Nanobody edits against ribosomal RNA small subunit methyltransferase B

The starting design is a nanobody (VHH) modelled against helices and a short loop from part of the Enterobacterales ribosomal RNA small subunit methyltransferase B. All structures and effects on binding come from a model's predictions, and none is measured.

Target: MKNNYNLRSIAAQTIGQVLDQGQSLSTLLPALNNKISDKDRALLQELCFGTLRVLPQLEWCIQQLMAKPMVGKQRTLHYLLMVGMYQLLYTRIPAHAAWRKRSMARWR

Starting design: QVQLVESGGGLVRTGGSLRLSCAASGSLSSGNIVKWYRQAPGLQREWIATILGAESIYYASSVEGRFTGSRENEETVYLYLNNLEPEDTAVYYCEVQDADRLKDYWGQGTQVTVSS

Modelled complex:
Amino acid sequence: MKNNYNLRSIAAQTIGQVLDQGQSLSTLLPALNNKISDKDRALLQELCFGTLRVLPQLEWCIQQLMAKPMVGKQRTLHYLLMVGMYQLLYTRIPAHAAWRKRSMARWR
Amino acid sequence: QVQLVESGGGLVRTGGSLRLSCAASGSLSSGNIVKWYRQAPGLQREWIATILGAESIYYASSVEGRFTGSRENEETVYLYLNNLEPEDTAVYYCEVQDADRLKDYWGQGTQVTVSS
């Protein structure tokens, strides 16, 4: 398996496991430690905790923006949208992942 | 430390209803997640509901439409069990996931028995 990963996708999958499948962050986040760099662990925790803290507000926002459900959409895509909205609305970090070296260090 | 106490279980006939409650004996972080599970004899524990806030509640397909969760406050939630069937007989547990502390708390369980 490649070591190429997307933190927003991992956060979305993790949140789905918490909400839909009876899992907890206290179990899931440590299990990811050997697949994610030390620098990215803090960001993953922030994405997961932050999104869950304001999840009702994010759900409300998504409902206002989506007049009808997307055909063929998976639950993970829904959570990915929530993670993206969390970053845009509740953090100082730009929405795109392309950062200069100095900007990436600020996320730690 | 936080302790959770489930209550409201009991014996009920098929088609009956019960209200379960889960109450914490200490302060929890705002935005904590409450989950309900059940475990029938000889089976694995089954997730049945996740209560995040007053309007964010997720259900397993086995109980959707019959069970309804609600949150009174950060330390107290309910699970309303309607149209009960004998297959719903189990010990029901609540779990609180305190995301700020990365700590999970479990109750001791409350027995629900549905008779024919």

Numbering is sequential along each chain. The binder's Lys35, Tyr37, Thr50 and Gln97 hydrogen-bond to the target backbone between Val18 and Gln23. Its CDR2 loop meets target Leu19, Leu55 and Glu59, while CDR3 covers Ser24 to Ser26, Phe49 and Arg53. Each candidate is made from the parent, the best design so far, and every edited residue belongs to the binder.

Candidate 1. The edits are leucine 102 to valine and aspartate 104 to serine, in CDR3. Leu102 rests on target Leu25, Ser26 and Phe49, and Asp104 hydrogen-bonds to Ser24 and Ser26. The pair is predicted to be harmful. No reliable pose emerges, but both shorter side chains may fall short of their partners.

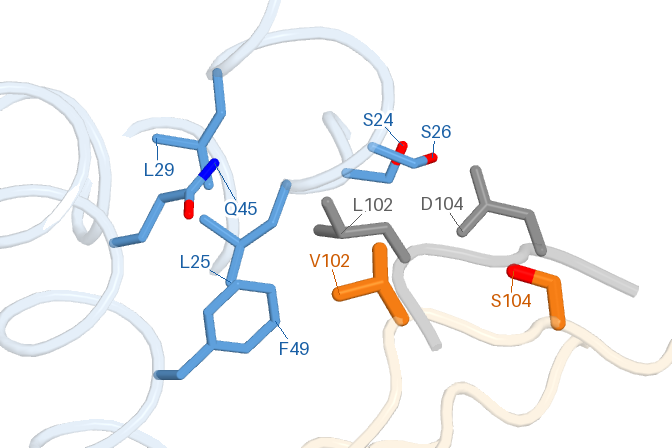
Leucine 102 to valine and aspartate 104 to serine near target Ser24, Ser26 and Phe49, with old side chains gray, new ones orange and target residues blue. Only one of the repeated predictions is pictured each time, with dashes for its possible hydrogen bonds; the text counts only contacts that most of the models share.

Candidate 2. Leucine 52 to tyrosine comes with aspartate 100 to threonine. The leucine, in CDR2, touches target Leu55, and the aspartate, in CDR3, forms a salt bridge with Arg53. By the model, this candidate is less likely to bind. Its placement is uncertain, so the effects of added bulk and lost charge cannot be separated.

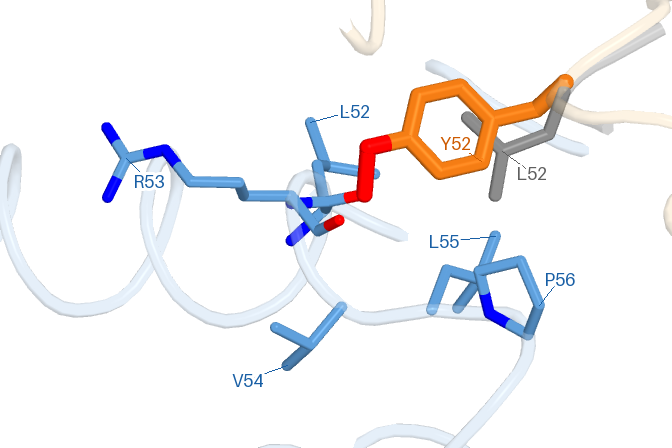
Leucine 52 to tyrosine beside target Leu55 and Pro56.

Candidate 3. This changes serine 56 to leucine and glutamine 97 to threonine. Ser56 in CDR2 grazes target Pro56 and Glu59, while Gln97 in CDR3 bonds to the Gln23 backbone and lies against Ser24. Predicted binding weakens. There is no dependable pose, though threonine may be too short to reach that backbone.

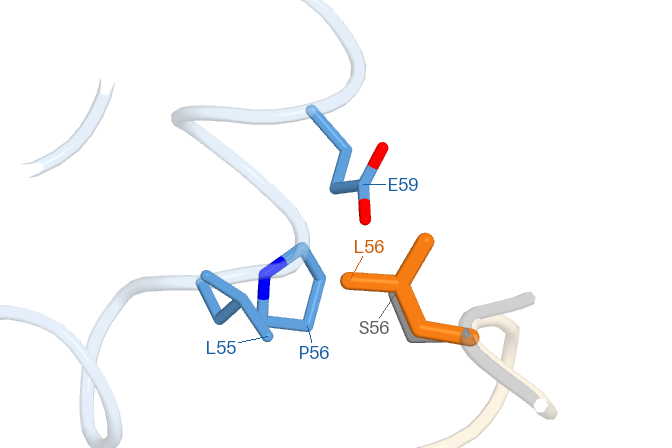
Serine 56 to leucine, laid onto the parent's pose, near target Pro56 and Glu59.

Candidate 4. Lysine 35 to asparagine joins serine 56 to methionine and tyrosine 58 to phenylalanine. Lys35 in CDR1 bonds to the backbone of target Val18 and Gln23. Tyr58 in CDR2 leans on Leu19 and bonds to Glu59, which Ser56 skims. The set is predicted to be harmful. The model cannot place it firmly, perhaps because the lysine's reach and the tyrosine's hydroxyl are gone.

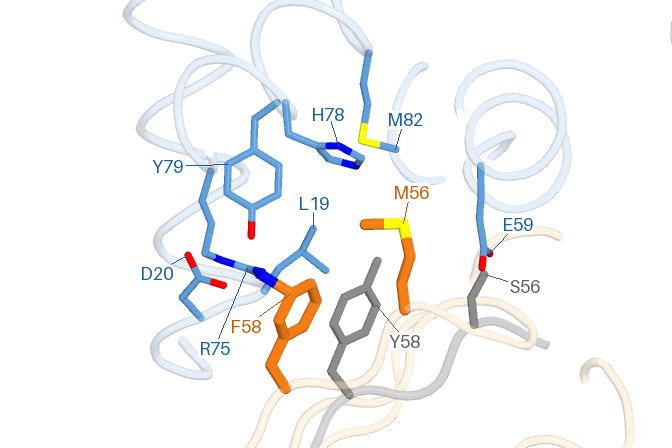
Tyrosine 58 to phenylalanine and serine 56 to methionine near target Leu19 and Glu59.

Candidate 5. The edits are leucine 52 to valine, tyrosine 58 to phenylalanine and aspartate 104 to leucine. The old residues meet target Leu55, Leu19 with Glu59, and Ser24 with Ser26, respectively. The candidate is predicted to bind more weakly. Its contacts are unresolved, but neither Phe58 nor Leu104 can supply the former side-chain hydrogen bonds.

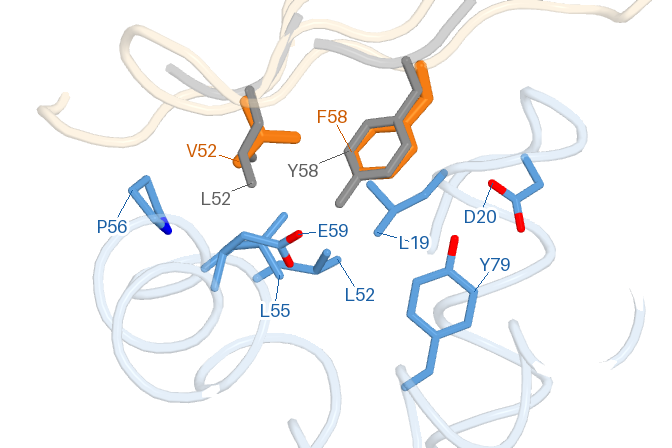
Tyrosine 58 to phenylalanine and leucine 52 to valine near target Leu19, Leu55 and Glu59.

Candidate 6. Leucine 52 to methionine, serine 56 to glycine and leucine 102 to asparagine come together. The first two sit by target Leu55 and Pro56, and Leu102 covers Leu25, Ser26 and Phe49. The model makes binding less likely and settles on no pose. Polar asparagine plausibly suits the greasy Leu25 and Phe49 surface poorly.

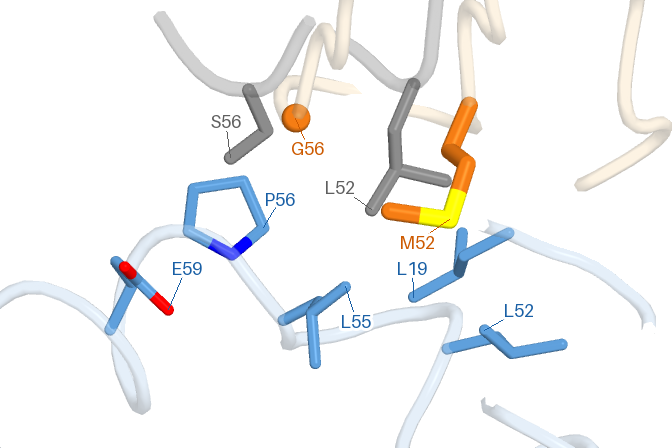
Leucine 52 to methionine and serine 56 to glycine near target Leu55, Pro56 and Glu59.

Candidate 7. Leucine 52 to tryptophan and aspartate 104 to glycine replace the partners of target Leu55 and of Ser24 and Ser26. Weaker binding is predicted. Without a trustworthy pose, crowding by tryptophan and the loss of aspartate's hydrogen bonds are both possible causes.

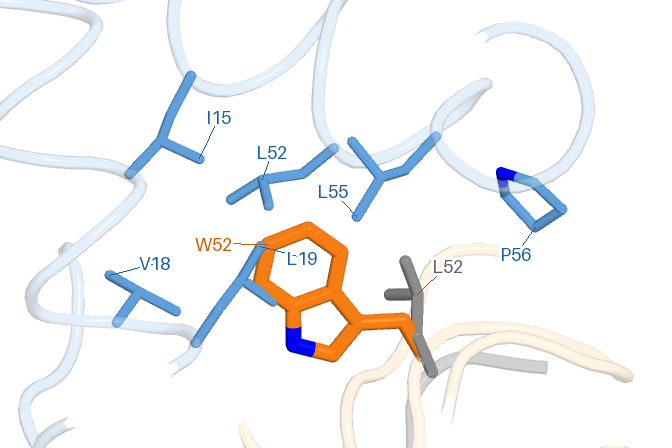
Leucine 52 to tryptophan, laid onto the parent's pose, near target Leu19, Leu52 and Leu55.

Candidate 8. CDR2 takes serine 56 to aspartate and tyrosine 58 to leucine. Ser56 lies just within reach of target Pro56 and Glu59, and Tyr58 engages Leu19 and Glu59. These edits are predicted to be harmful. The pose is uncertain, but removing a hydrogen-bond donor and adding negative charge could both disfavor the approach to Glu59.

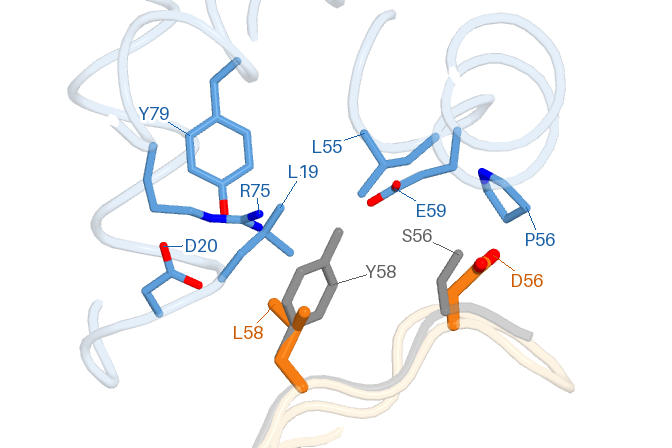
Tyrosine 58 to leucine and serine 56 to aspartate, laid onto the parent's pose, near target Leu19 and Glu59.

Candidate 9. Glutamine 97 to isoleucine is paired with alanine 99 to histidine. Gln97 meets target Gln23 and Ser24, and Ala99 touches Phe49. Binding is less likely, by the model, so the starting design remains the parent. No clear pose results, though isoleucine's inability to replace glutamine's hydrogen bond may contribute.

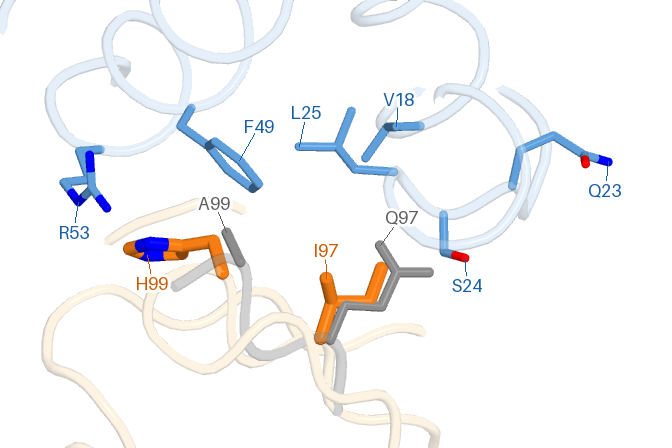
Alanine 99 to histidine and glutamine 97 to isoleucine, laid onto the parent's pose, near target Gln23, Ser24 and Phe49.

Candidate 10. The edits are alanine 99 to isoleucine and aspartate 100 to glutamate. Ala99 touches target Phe49, and Asp100 pairs with Arg53. The candidate is predicted to bind far more tightly and becomes the parent. Ile99 reaches target Leu52 as well as Phe49, and Glu100 keeps the salt bridge. Fuller hydrophobic packing is a likely reason, although neither edit is tested alone.

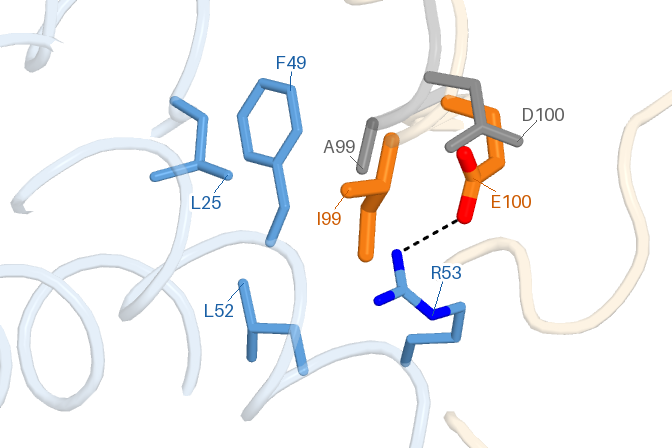
Alanine 99 to isoleucine and aspartate 100 to glutamate near target Phe49, Leu52 and Arg53.

Candidate 11. Lysine 35 to methionine comes with glutamate 55 to aspartate. Lys35 bonds to the backbone of target Val18 and Gln23, whereas Glu55 in CDR2 has no lasting contact. The pair is predicted to be very harmful. The binder has no secure placement, plausibly because methionine lacks the amino group that donates to backbone carbonyls.

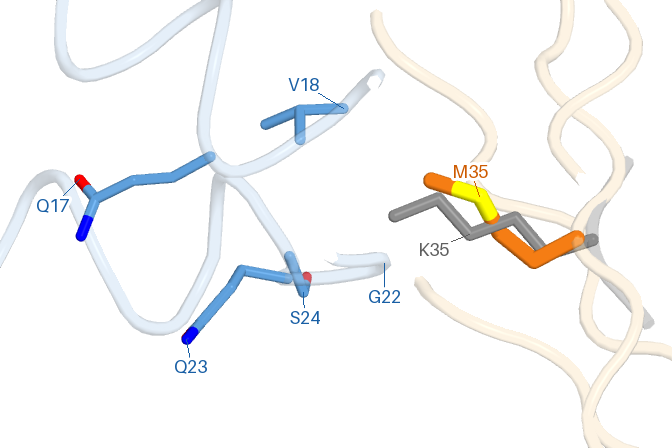
Lysine 35 to methionine near target Val18 and Gln23.

Candidate 12. This changes isoleucine 57 to threonine and glutamate 100 to arginine. Ile57 in CDR2 has no regular target partner, and Glu100 pairs with Arg53. The edits are predicted to be harmless but bring no gain, so the parent stays. Neither new residue holds a contact, which suggests that the salt bridge is dispensable.

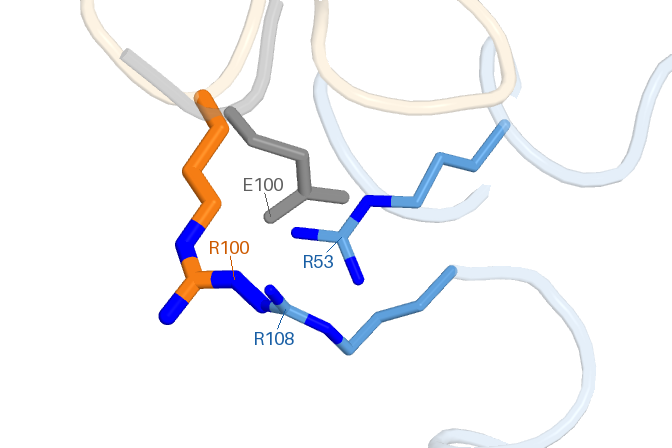
Glutamate 100 to arginine with target Arg53 and Arg108.

Candidate 13. Tyrosine 58 to leucine accompanies isoleucine 99 to leucine. Tyr58 meets target Leu19 and Glu59, and Ile99 covers Phe49 and Leu52. By the model, binding is far less likely. Leu58 keeps Leu19 but loses the Glu59 bond, and Leu99 trades Phe49 for Leu25. In the framework, Tyr37 now touches target Gly22 without bonding to it, and Trp47 leaves Gln21 and Gly22, suggesting a wider disturbance.

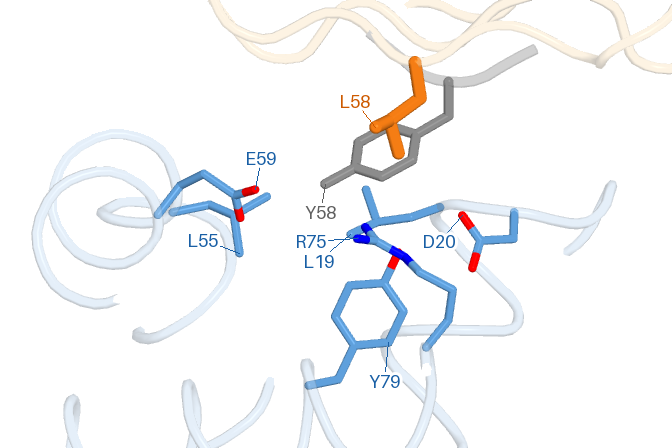
Tyrosine 58 to leucine near target Leu19 and Glu59.

Candidate 14. The edits are leucine 28 to isoleucine in CDR1 and glycine 53 to serine in CDR2. Neither old residue consistently touches the target. The pair is predicted to be helpful and is carried forward. Ile28 gains no contact and Ser53 only brushes target Pro56, so the contacts do not explain the gain.

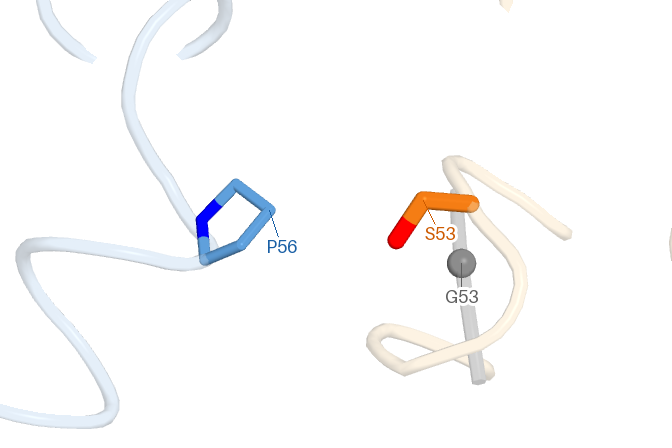
Glycine 53 to serine beside target Pro56.

Candidate 15. Valine 34 to methionine, glutamate 55 to threonine and lysine 103 to arginine alter one position in each CDR, none in stable contact with the target. Tighter binding is predicted, and this becomes the parent. Only Thr55 reaches the target, lightly, at Pro56 and Glu59. Nearby, binder Ile33 regains target Leu52, and binder Leu52 adds Pro56. Less repulsion from Glu59 or a small settling of the loops may be responsible.

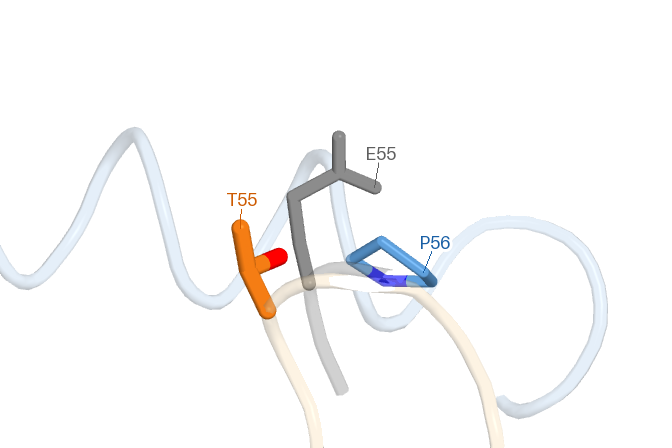
Glutamate 55 to threonine beside target Pro56.

Candidate 16. Serine 53 to leucine is paired with leucine 102 to arginine. Ser53 now rests on target Pro56, and Leu102 on Leu25, Ser26 and Phe49. The candidate is predicted to bind more weakly. Leu53 loses Pro56, Arg102 keeps only Phe49, and Asp104 loses its Ser26 bond. New packing by Tyr37 on Gly22 and Ile99 on Arg53 apparently does not compensate.

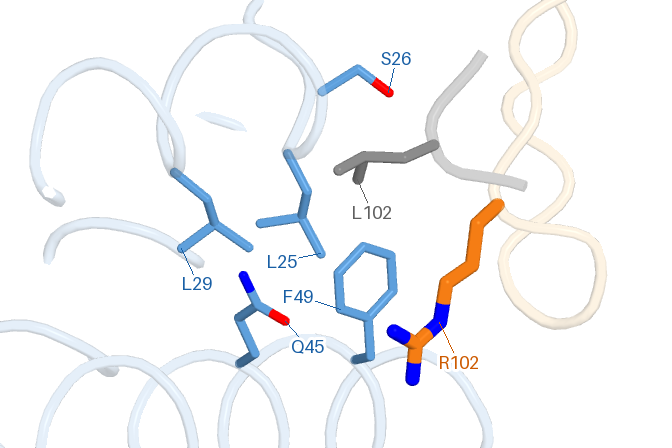
Leucine 102 to arginine near target Leu25, Ser26 and Phe49.

Candidate 17. This changes serine 56 to isoleucine and aspartate 104 to asparagine. Ser56 now hydrogen-bonds to target Glu59, and Asp104 to Ser24 and Ser26. The model predicts harm. Asn104 keeps its bonds, but Ile56 merely presses against Glu59. Binder Ile33 loses target Leu52, while Tyr37 gains packing on Gly22. The missing hydroxyl, or weaker bonds from a neutral amide, could explain the result.

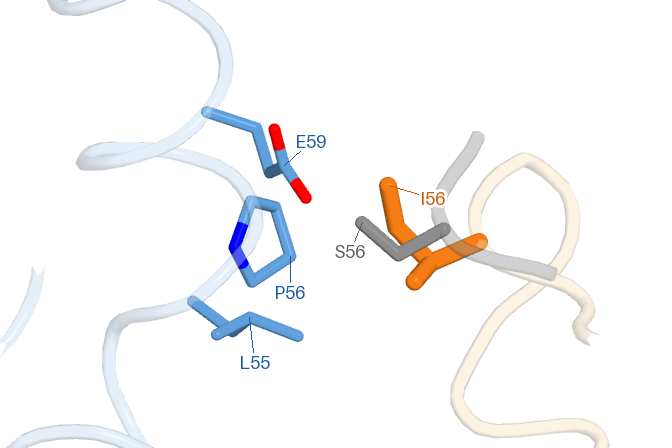
Serine 56 to isoleucine near target Pro56 and Glu59.

Candidate 18. Glutamate 100 to glycine and aspartate 104 to serine replace the partners of target Arg53 and of Ser24 and Ser26. Binding becomes less likely, by the model. Gly100 holds no contact, and Ser104 scarcely reaches the serines. Since candidate 12 tolerates losing the salt bridge, position 104 is the likelier cause, though glycine may also loosen CDR3.

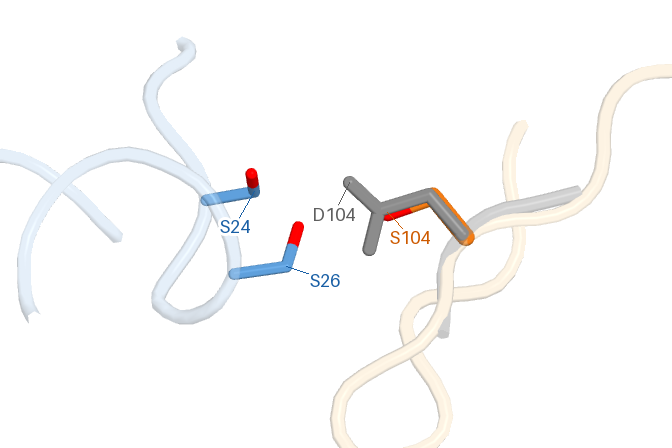
Aspartate 104 to serine beside target Ser24 and Ser26.

The best design is candidate 15, which has a confidently modelled interface and is predicted to bind far more tightly than the start. Its new residues are Ile28, Met34, Ser53, Thr55, Ile99, Glu100 and Arg103.

Final design: QVQLVESGGGLVRTGGSLRLSCAASGSISSGNIMKWYRQAPGLQREWIATILSATSIYYASSVEGRFTGSRENEETVYLYLNNLEPEDTAVYYCEVQDIERLRDYWGQGTQVTVSS

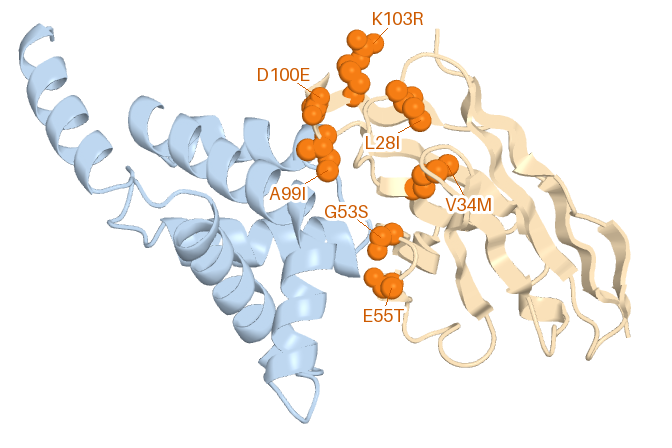
The final complex, with the target pale blue, the binder pale orange and side chains that differ from the start as orange spheres.

Because every candidate combines edits, preferences at single positions are inferences. The predictions favor medium-sized aliphatic side chains on the target's hydrophobic patches: Ile99 on target Phe49 and Leu52, Leu102 on Leu25 and Phe49, and binder Leu52 on Leu55 and Pro56. Near target Pro56 and Glu59, they favor small, neutral, polar residues at binder positions 53, 55 and 56.

They also favor keeping the hydrogen bonds around this packing. Binder Lys35, Tyr37, Thr50 and Gln97 hold the target backbone beside the packing of Trp47, Ser56 and Tyr58 offer hydroxyls to Glu59, and Asp104 engages Ser24 and Ser26. The salt bridge from position 100 appears optional. The changes to avoid are resizing the binder's leucines at 52 and 102, making position 102 polar, and shortening or replacing the hydrogen-bonding side chains at 35, 56, 58, 97 and 104.